The target is DNA recombination-mediator protein A from Actinomycetes.

Target sequence: MPKSLTITGSRSTQHRELSEYRDLFAAYIGPFAVPDSHFYLGGASGIDSLALLWLSDNTSARLTVVVPATLADQPADARHAVATVRDSGRLDDLVELKGEARTTGYHARNRWMVDRSEFIIGFPLATDLSSGTAYTLDYAATHGKPRLIVPI

Starting minibinder sequence: MNWEEVKKKVKEKGKELSEEELKEYIKEISKDLLKDVNGVIIKPLDYVDKNGKRKVISIILANPKKKEDGTKDGEAIVFIYIEDLD

The predicted pose of the binder on its target:
């Protein structure tokens, strides 16, 4: 079993109902979430926040949130998701990389997570390779990391 | 090939093949198991390798759920992880 996993995905999630994401995470994330599993998630809106909340509510996995600069630089909905998980005692670590809160910092955050993971689960908005999710999945491929790609 | 047949073959070949050869063998013989999967299923299996070392295999079967129009969210795939049991 892979013990360390990165979750990556689109910031655009409003085209599906919340219940659809719960079902999706149960089917594709749930089987990996054994008690000694460790998930790395970005502190962004969309999949990052929804998967973090789902993992917090439904699993006992270790949860690490990684942000390119600081948590304060993240969108309000993402900050709220992280605060909810932290206040419930379910956030194991928050890593603030103190870099730029723009493309180069987000790429560095993505590389940092993938480098520490044995397996990558991606939820891209399409099979389109022009997004930050596509960057993360391409980085994983070039570094020999197995990838499960679940387009939304 | 069904799960019982896959288990039997893996235990036989695990005594002969390197780990990399065994992973490729399992990916091939496990393709039929994907037909019964919606989402991810992980099947564990113990075996003894060619050096007598006890190992555990995780056979990760990923088959995307069928959409209402008969298409799937992505491609079916098999991942293999092999670890020391002890």
């Amino acid at each position: 079993m892979p013990k360390s996993l990165t979750i990556t995905g689109s910031r655009s999630t409003q085209h599906r109902e919340l219940s659809e994401y719960r079902d999706l995470f149960a089917a594709y994330i749930g089987p990996f979430a054994v008690p000694d599993s460790h998930f790395y998630l970005g502190g962004a809106s969309g999949i990052d926040s929804l998967a973090l909340l789902w993992l917090s509510d439904n699993t006992s996995a270790r949860l690490t949130v990684v942000v390119p600069a600081t948590l304060a630089d993240q969108p309000a909905d993402a900050r709220h998701a992280v605060a909810t998980v932290r206040d419930s005692g379910r956030l194991d670590d928050l890593v603030e990389l103190k870099g730029e809160a723009r493309t180069t910092g987000y790429h560095a955050r993505n590389r940092w997570m993938v480098d520490r993971s044995e397996f990558i689960i991606g939820f891209p908005l399409a099979t389109d390779l022009s997004s930050g999710t596509a960057y993360t999945l391409d980085y994983a491929a070039t570094h020999g990391k197995p990838r499960l790609i679940v387009p939304i | 090939m069904n799960w019982e047949e896959v288990k039997k073959k893996v235990k036989e070949k695990g005594k002969e093949l390197s780990e990399e050869e065994l992973k490729e063998y399992i990916k091939e013989i496990s393709k039929d198991l994907l037909k019964d999967v919606n989402g991810v299923i992980i099947k564990p299996l113990d075996y003894v390798d060619k050096n007598g070392k006890r190992k555990v295999i995780s056979i990760i079967l990923a088959n995307p759920k069928k959409k209402e129009d008969g298409t799937k969210d992505g491609e079916a795939i098999v991942f293999i992880y092999i670890e020391d049991l002890d």

Nothing here is measured: every structure and every effect on binding is a computed prediction.

## Design 1

True or false: compared with the starting binder, our first baseline, S58A, I60V and E83D together change predicted binding very little.

Result: False; predicted binding deteriorates sharply, and the binder cannot be placed reliably. In the baseline, its Ser58 and Glu83 hydrogen-bond to the backbone of target Met1, while its Ile60 rests against target Pro2 and Phe32. Shortening all three side chains plausibly loosens this grip, though their effects cannot be separated.

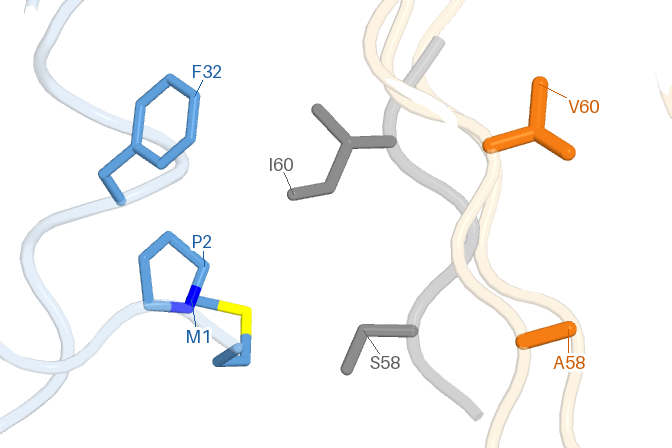
I60V and S58A overlaid on the baseline pose, with old side chains gray, new ones orange and target Met1, Pro2 and Phe32 blue. Dashes in these pictures mark polar contacts in a single prediction; only those that persist from model to model count as bonds in the text.

## Design 2

What happens to predicted binding when the binder carries I60W?

Result: It deteriorates greatly. Ile60, on the binder's second strand, fits against target Pro2 and Phe32, but with tryptophan no dependable complex emerges. Both side chains are hydrophobic, so the likely problem is the bulk of the double ring.

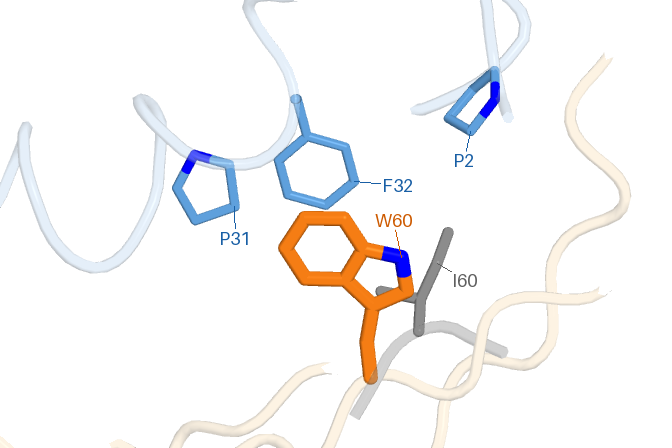
I60W overlaid on the baseline pose, near target Pro2, Pro31 and Phe32.

## Design 3

Is I42F predicted to be harmful to binding?

Result: Yes, it is expected to be very harmful. On the binder's first strand, isoleucine and phenylalanine both touch target Met1, Pro31 and Phe32, so the contacts do not explain the loss. A flat ring may simply fit here less well than a branched chain.

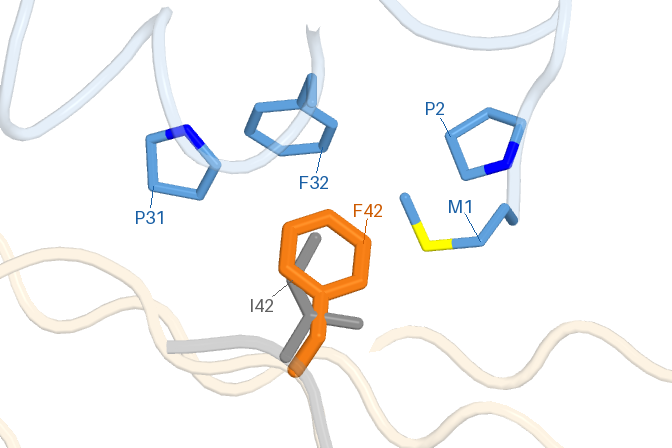
I42F beside target Met1, Pro2, Pro31 and Phe32.

## Design 4

Would the Y81F design be expected to bind better or worse than the baseline?

Result: Better, by prediction, and Y81F enters the baseline. Tyr81, on the binder's third strand, lies against target Met1, Pro2 and Phe119 and hydrogen-bonds to the backbone of Glu118. Phenylalanine gives up that bond, keeps the packing and adds target Pro146. Elsewhere, the backbone of binder Asn63 gains a hydrogen bond to target Tyr28. Without its hydroxyl, the ring may settle more comfortably among these nonpolar neighbors.

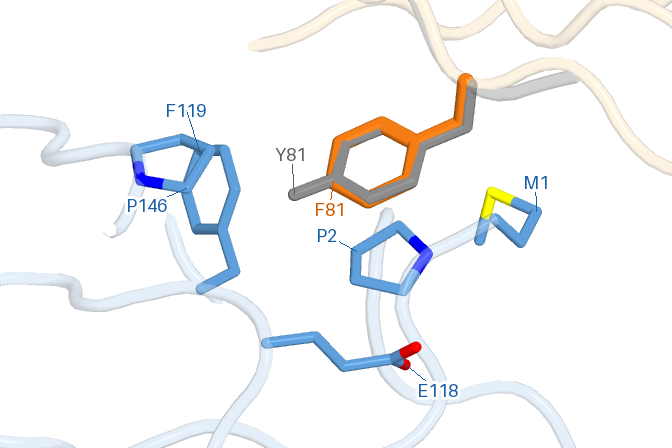
Y81F among target Met1, Pro2, Glu118, Phe119 and Pro146.

## Design 5

Might the F81V design be expected to bind the target more poorly?

Result: Yes, much poorer binding is expected. Valine retains target Met1 but loses Pro2, Phe119 and Pro146, and binder Ser58 no longer packs against that methionine. Valine is nonpolar but appears too short to span the patch.

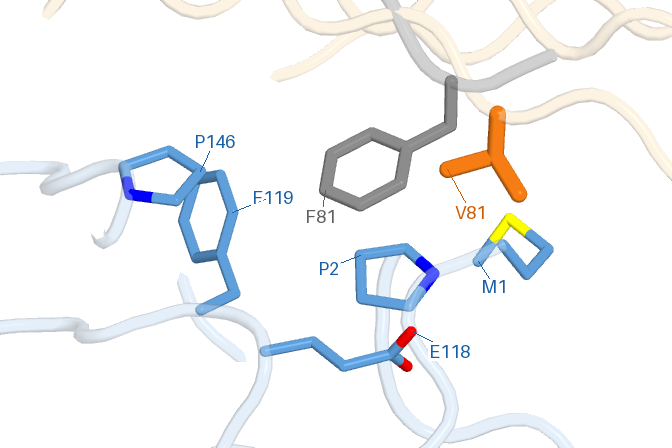
F81V with target Met1, Pro2, Phe119 and Pro146.

## Design 6

True or false: compared with the baseline, I77L, F79R and F81L change predicted binding very little.

Result: False; predicted binding falls steeply, leaving no trustworthy pose. Binder Ile77 has no stable contact to lose, but binder Phe79 covers target Phe119, Pro146, Arg147 and Leu148, alongside the ring at 81. Removing both rings and bringing a positive charge near target Arg147 could each contribute.

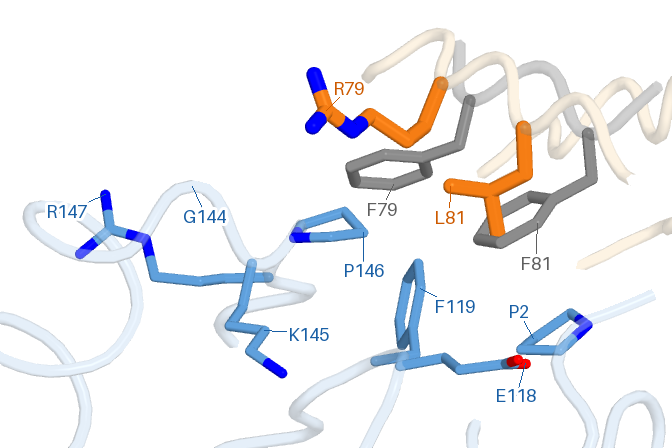
F81L and F79R near target Pro2, Phe119, Pro146 and Arg147.

## Design 7

What happens to modelled binding when the binder carries S58F, F79I and F81Y?

Result: It deteriorates severely, and the binder's placement becomes uncertain. S58F removes the hydroxyl that bonds to target Met1, F79I removes the ring lying on target Phe119 and Pro146, and F81Y reverses a favorable swap. Only that reversal has been compared separately, so the blame cannot be apportioned.

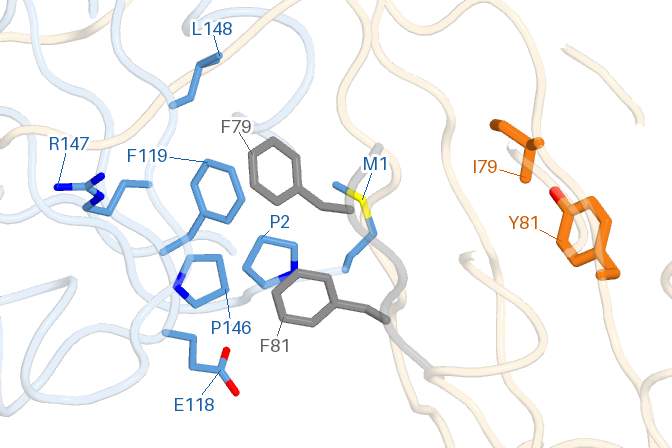
F79I and F81Y overlaid on the baseline pose, near target Met1, Phe119, Pro146 and Leu148.

## Design 8

Is the combination of V40T, I60V and N63E predicted to harm binding?

Result: Yes, the predicted harm is large, with no credible bound arrangement. Binder Val40, on the first strand, pairs its backbone with that of target Ala27 and nestles against Tyr28, Pro31 and Phe32. Threonine brings a hydroxyl into these hydrophobic surroundings, which may be costly. Trimming binder Ile60, or adding charge where binder Asn63 bonds to target Tyr28, could also matter.

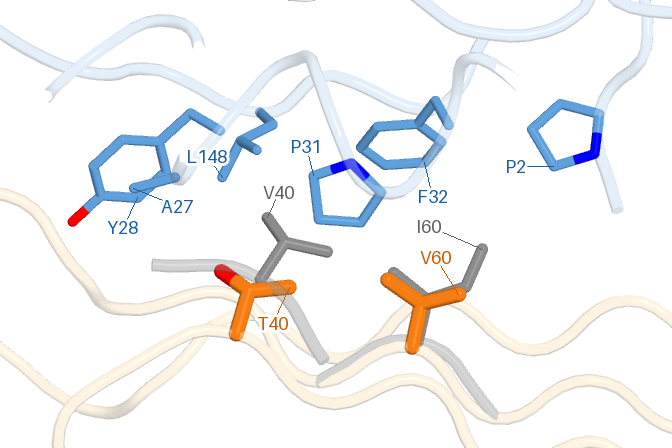
V40T and I60V overlaid on the baseline pose, near target Pro2, Ala27, Tyr28, Pro31 and Phe32.

## Design 9

Would the K72Y design be predicted to bind better or worse than the baseline?

Result: Neither; the prediction is about the same, and the swap is not kept. Position 72 lies in a binder loop, where neither lysine nor tyrosine makes lasting contact with the target in this design.

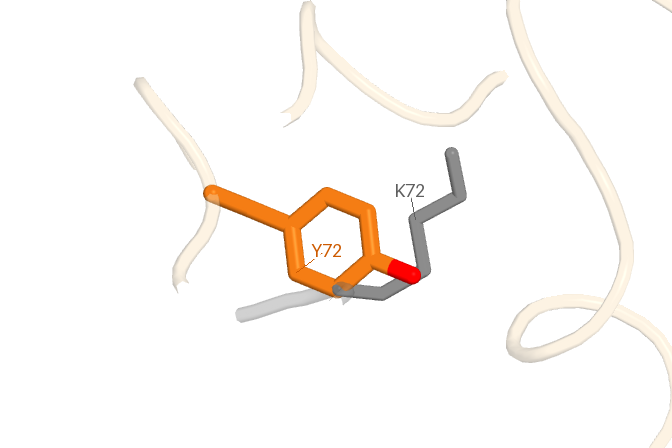
K72Y with the old binder overlaid on the new pose and no target residue close enough to draw.

## Design 10

Might a design with A62G, F79Y and E83W be expected to bind more poorly?

Result: Yes, far poorer binding is expected. Gly62 lacks the methyl group that touches target Leu148. Tyr79 keeps target Phe119 and Pro146 but trades packing against Arg147 and Leu148 for a hydrogen bond to the Arg147 backbone. Trp83 leans on target Met1 and Pro2, giving up glutamate's hydrogen bond. The binder also loses the Ser58 packing and the Asn63 bond. The new contacts apparently cannot offset these scattered losses.

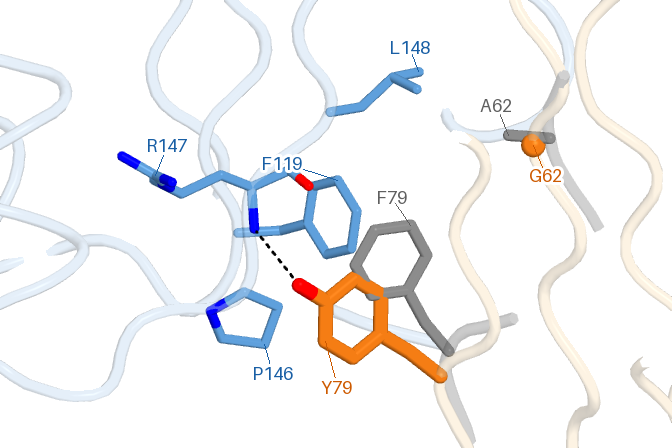
F79Y and A62G beside target Phe119, Pro146, Arg147 and Leu148.

## Design 11

True or false: V40D, I60V and F81Y leave predicted binding close to the baseline.

Result: False; predicted binding is far worse, and no reliable pose is found. Aspartate would bury a charge against target Tyr28, Pro31 and Phe32, which usually carries a heavy penalty for shedding water. It is a reasonable suspect, but the design also shortens binder Ile60 and restores the less favored tyrosine at 81.

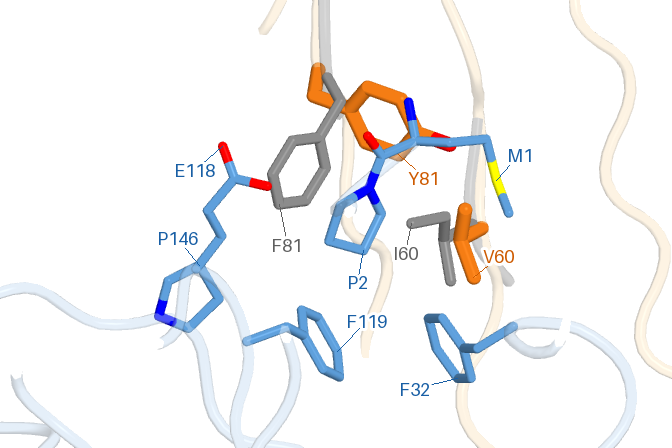
F81Y and I60V overlaid on the baseline pose, near target Met1, Pro2, Phe32 and Phe119.

## Design 12

What happens to computed binding when the binder carries I77E?

Result: It stays roughly level, and the baseline stands. Ile77, on the binder's third strand, has no stable partner, and glutamate only grazes target Arg147. Meanwhile, binder Lys67 comes near the similarly charged target Arg16, and binder Asn63 loses its bond to target Tyr28. These changes may be minor or may cancel.

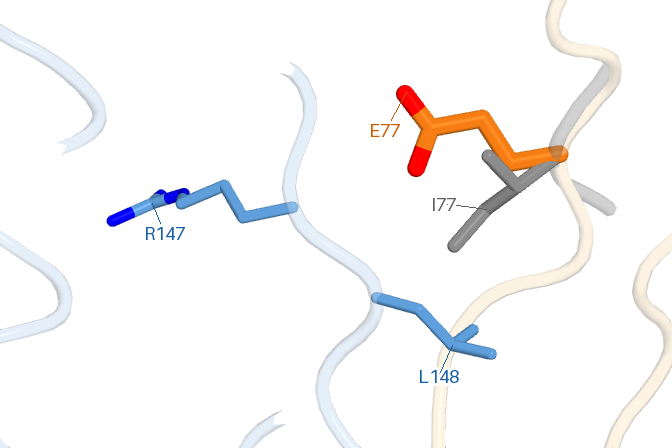
I77E near target Arg147 and Leu148.

## Design 13

Is F81L expected to be harmful to binding?

Result: Yes, predicted binding is worse. Of the ring's target partners, leucine keeps only Pro2, and the binder's Ser58 packing and Asn63 hydrogen bond disappear too. The drop is milder than with valine, suggesting that length helps here but does not replace a broad aromatic face.

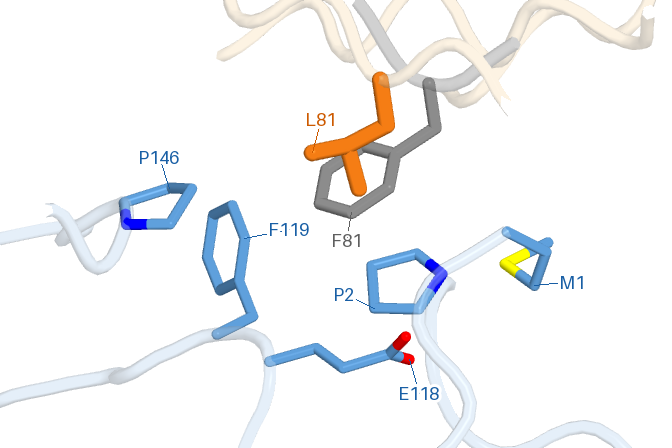
F81L among target Met1, Pro2, Phe119 and Pro146.

## Design 14

Would the V40W design be expected to bind better or worse than the baseline?

Result: Far worse, according to the prediction, which yields no convincing complex. Binder Val40 sits close against target Tyr28, Pro31 and Phe32. Tryptophan probably cannot fit without pushing the chains apart and straining the backbone hydrogen bond to target Ala27.

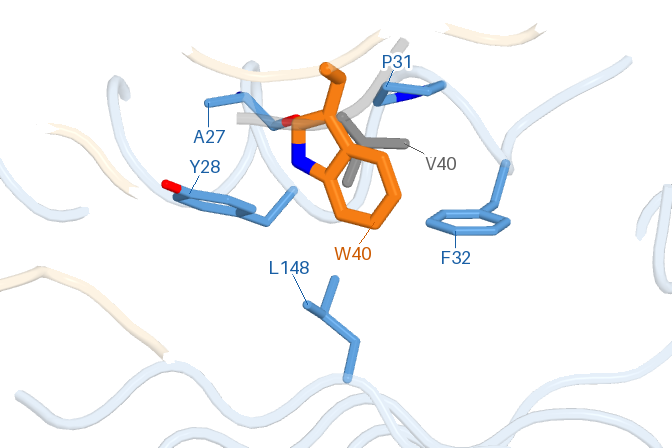
V40W with target Ala27, Tyr28, Pro31, Phe32 and Leu148.

## Design 15

Might a design with P64A, K72Y and I77E be expected to bind more poorly?

Result: No; it is predicted to bind better, and all three swaps join Y81F in the baseline. In the binder's loop, Ala64 keeps proline's contacts with target Tyr28 and Val150 but loses Leu148. Binder Tyr72 now lies against target Leu24, Tyr28 and Val150, a hydrophobic patch suited to a ring, while binder Glu77 just brushes target Arg147.

K72Y and I77E are each about neutral alone. Replacing the rigid proline may let the loop bring tyrosine to the target, but P64A is not tested by itself, so the credit belongs to the combination.

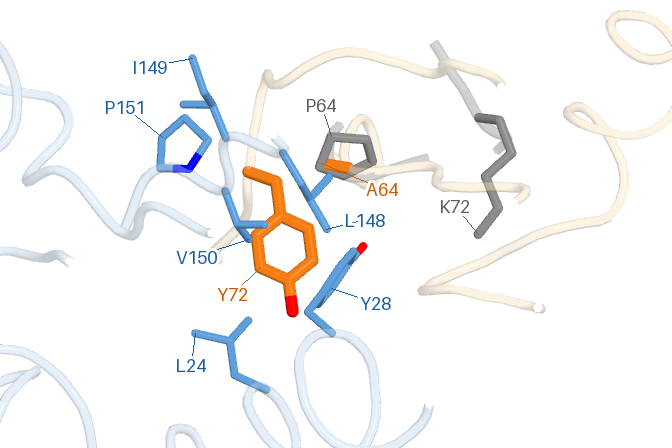
P64A and K72Y beside target Leu24, Tyr28, Leu148 and Val150.

## Design 16

True or false: compared with the new baseline, N38V changes predicted binding very little.

Result: True, and the swap is not carried forward. Asn38, in a binder loop, only skims target Tyr28, and valine has no persistent contact. A salt bridge appears between binder Glu83 and target Lys3 without evident benefit, perhaps because water competes for both charges.

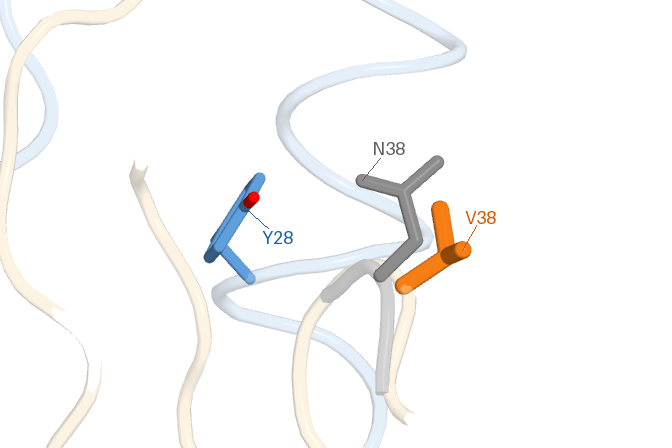
N38V near target Tyr28.

## Design 17

What happens to predicted binding when the binder carries N2T, A64L and I80L?

Result: It deteriorates. Binder positions 2 and 80 make no stable target contact before or after. Leu64 still touches target Tyr28 and Val150, but binder Tyr72 loses its hold on both and on target Leu24. The larger leucine may crowd the tyrosine out, although indirect effects of the other swaps remain possible.

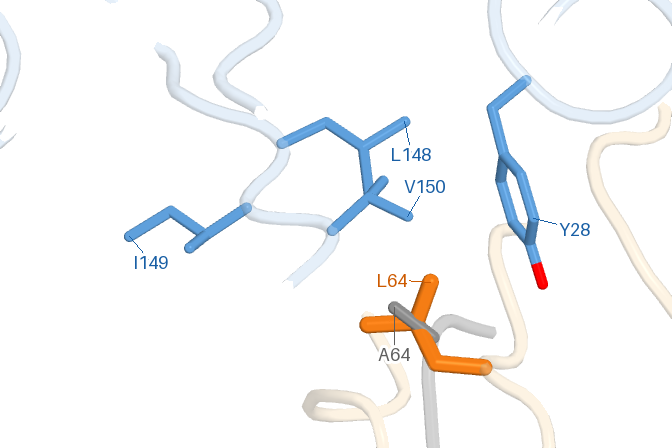
A64L beside target Tyr28, Leu148, Ile149 and Val150.

## Design 18

Is F79M predicted to be harmful to binding?

Result: Yes, a large loss is predicted. Binder Phe79 spans target Phe119, Pro146 and Arg147, whereas methionine reaches only Phe119. As at position 81, a nonpolar chain seems a poor substitute for a flat, rigid ring.

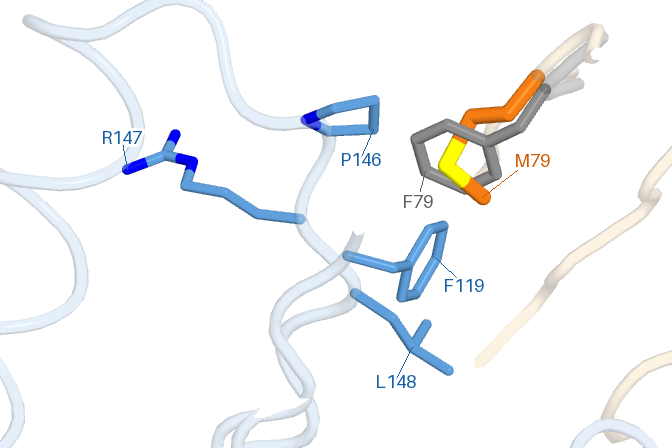
F79M with target Phe119, Pro146, Arg147 and Leu148.

## Design 19

Would a design with A62R, Y72Q and E77M be expected to bind better or worse than the baseline?

Result: Much worse in the prediction, with no well-defined pose. A62R puts a long, charged side chain where alanine meets target Leu148. Y72Q removes the ring covering target Leu24, Tyr28 and Val150, and E77M removes a negative charge near target Arg147. The first two look more disruptive, but none is isolated.

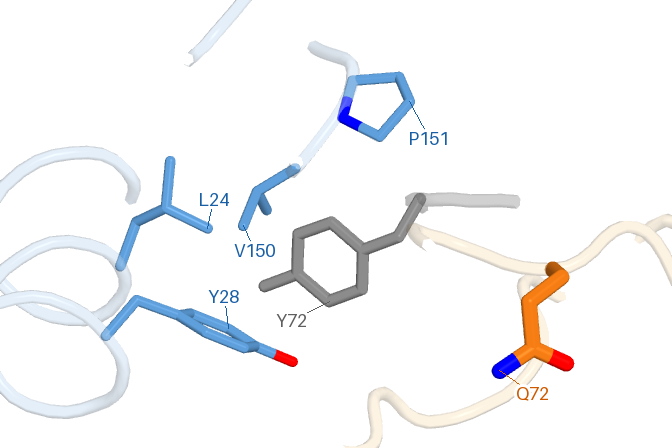
Y72Q overlaid on the baseline pose, near target Leu24, Tyr28, Val150 and Pro151.

## What the target wants

The best binder is Design 15, which carries P64A, K72Y, I77E and Y81F and is predicted to bind far better than the start.

Final sequence: MNWEEVKKKVKEKGKELSEEELKEYIKEISKDLLKDVNGVIIKPLDYVDKNGKRKVISIILANAKKKEDGTYDGEAEVFIFIEDLD

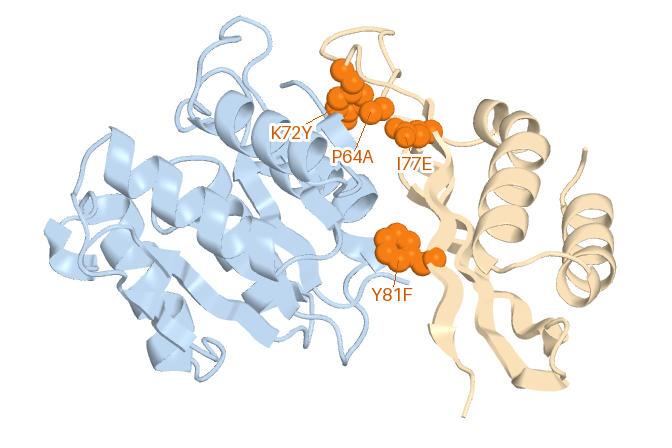
The whole final complex, with the target pale blue, the binder pale orange and side chains that differ from the start as orange spheres.

The predictions favor a largely hydrophobic sheet with closely matched side chains. Against target Met1, Pro2, Tyr28, Pro31 and Phe32, they favor the binder's branched Val40, Ile42 and Ile60. Around target Phe119 and Pro146, they favor phenylalanine at both 79 and 81. Hydrogen bonds accompany this packing: binder Ser58 and Glu83 reach the backbone of target Met1, and the binder's backbone at Val40, Asn63 and Gly70 meets target Ala27, Tyr28 and Arg16, respectively.

In the binder's loop, the preferred pairing is a small Ala64 with Tyr72, whose ring then covers target Leu24, Tyr28 and Val150. Nearby, binder Ala62 rests on target Leu148. These preferences come from combined swaps and are less certain, while the single swaps at 38 and 77 matter little.

The predictions argue against bulky aromatics at 40, 42 and 60, against losing either ring at 79 or 81, and against a hydroxyl on the ring at 81. More tentatively, they disfavor polar or charged side chains within the hydrophobic contact, and a larger residue at 64 that could keep Tyr72 from the target.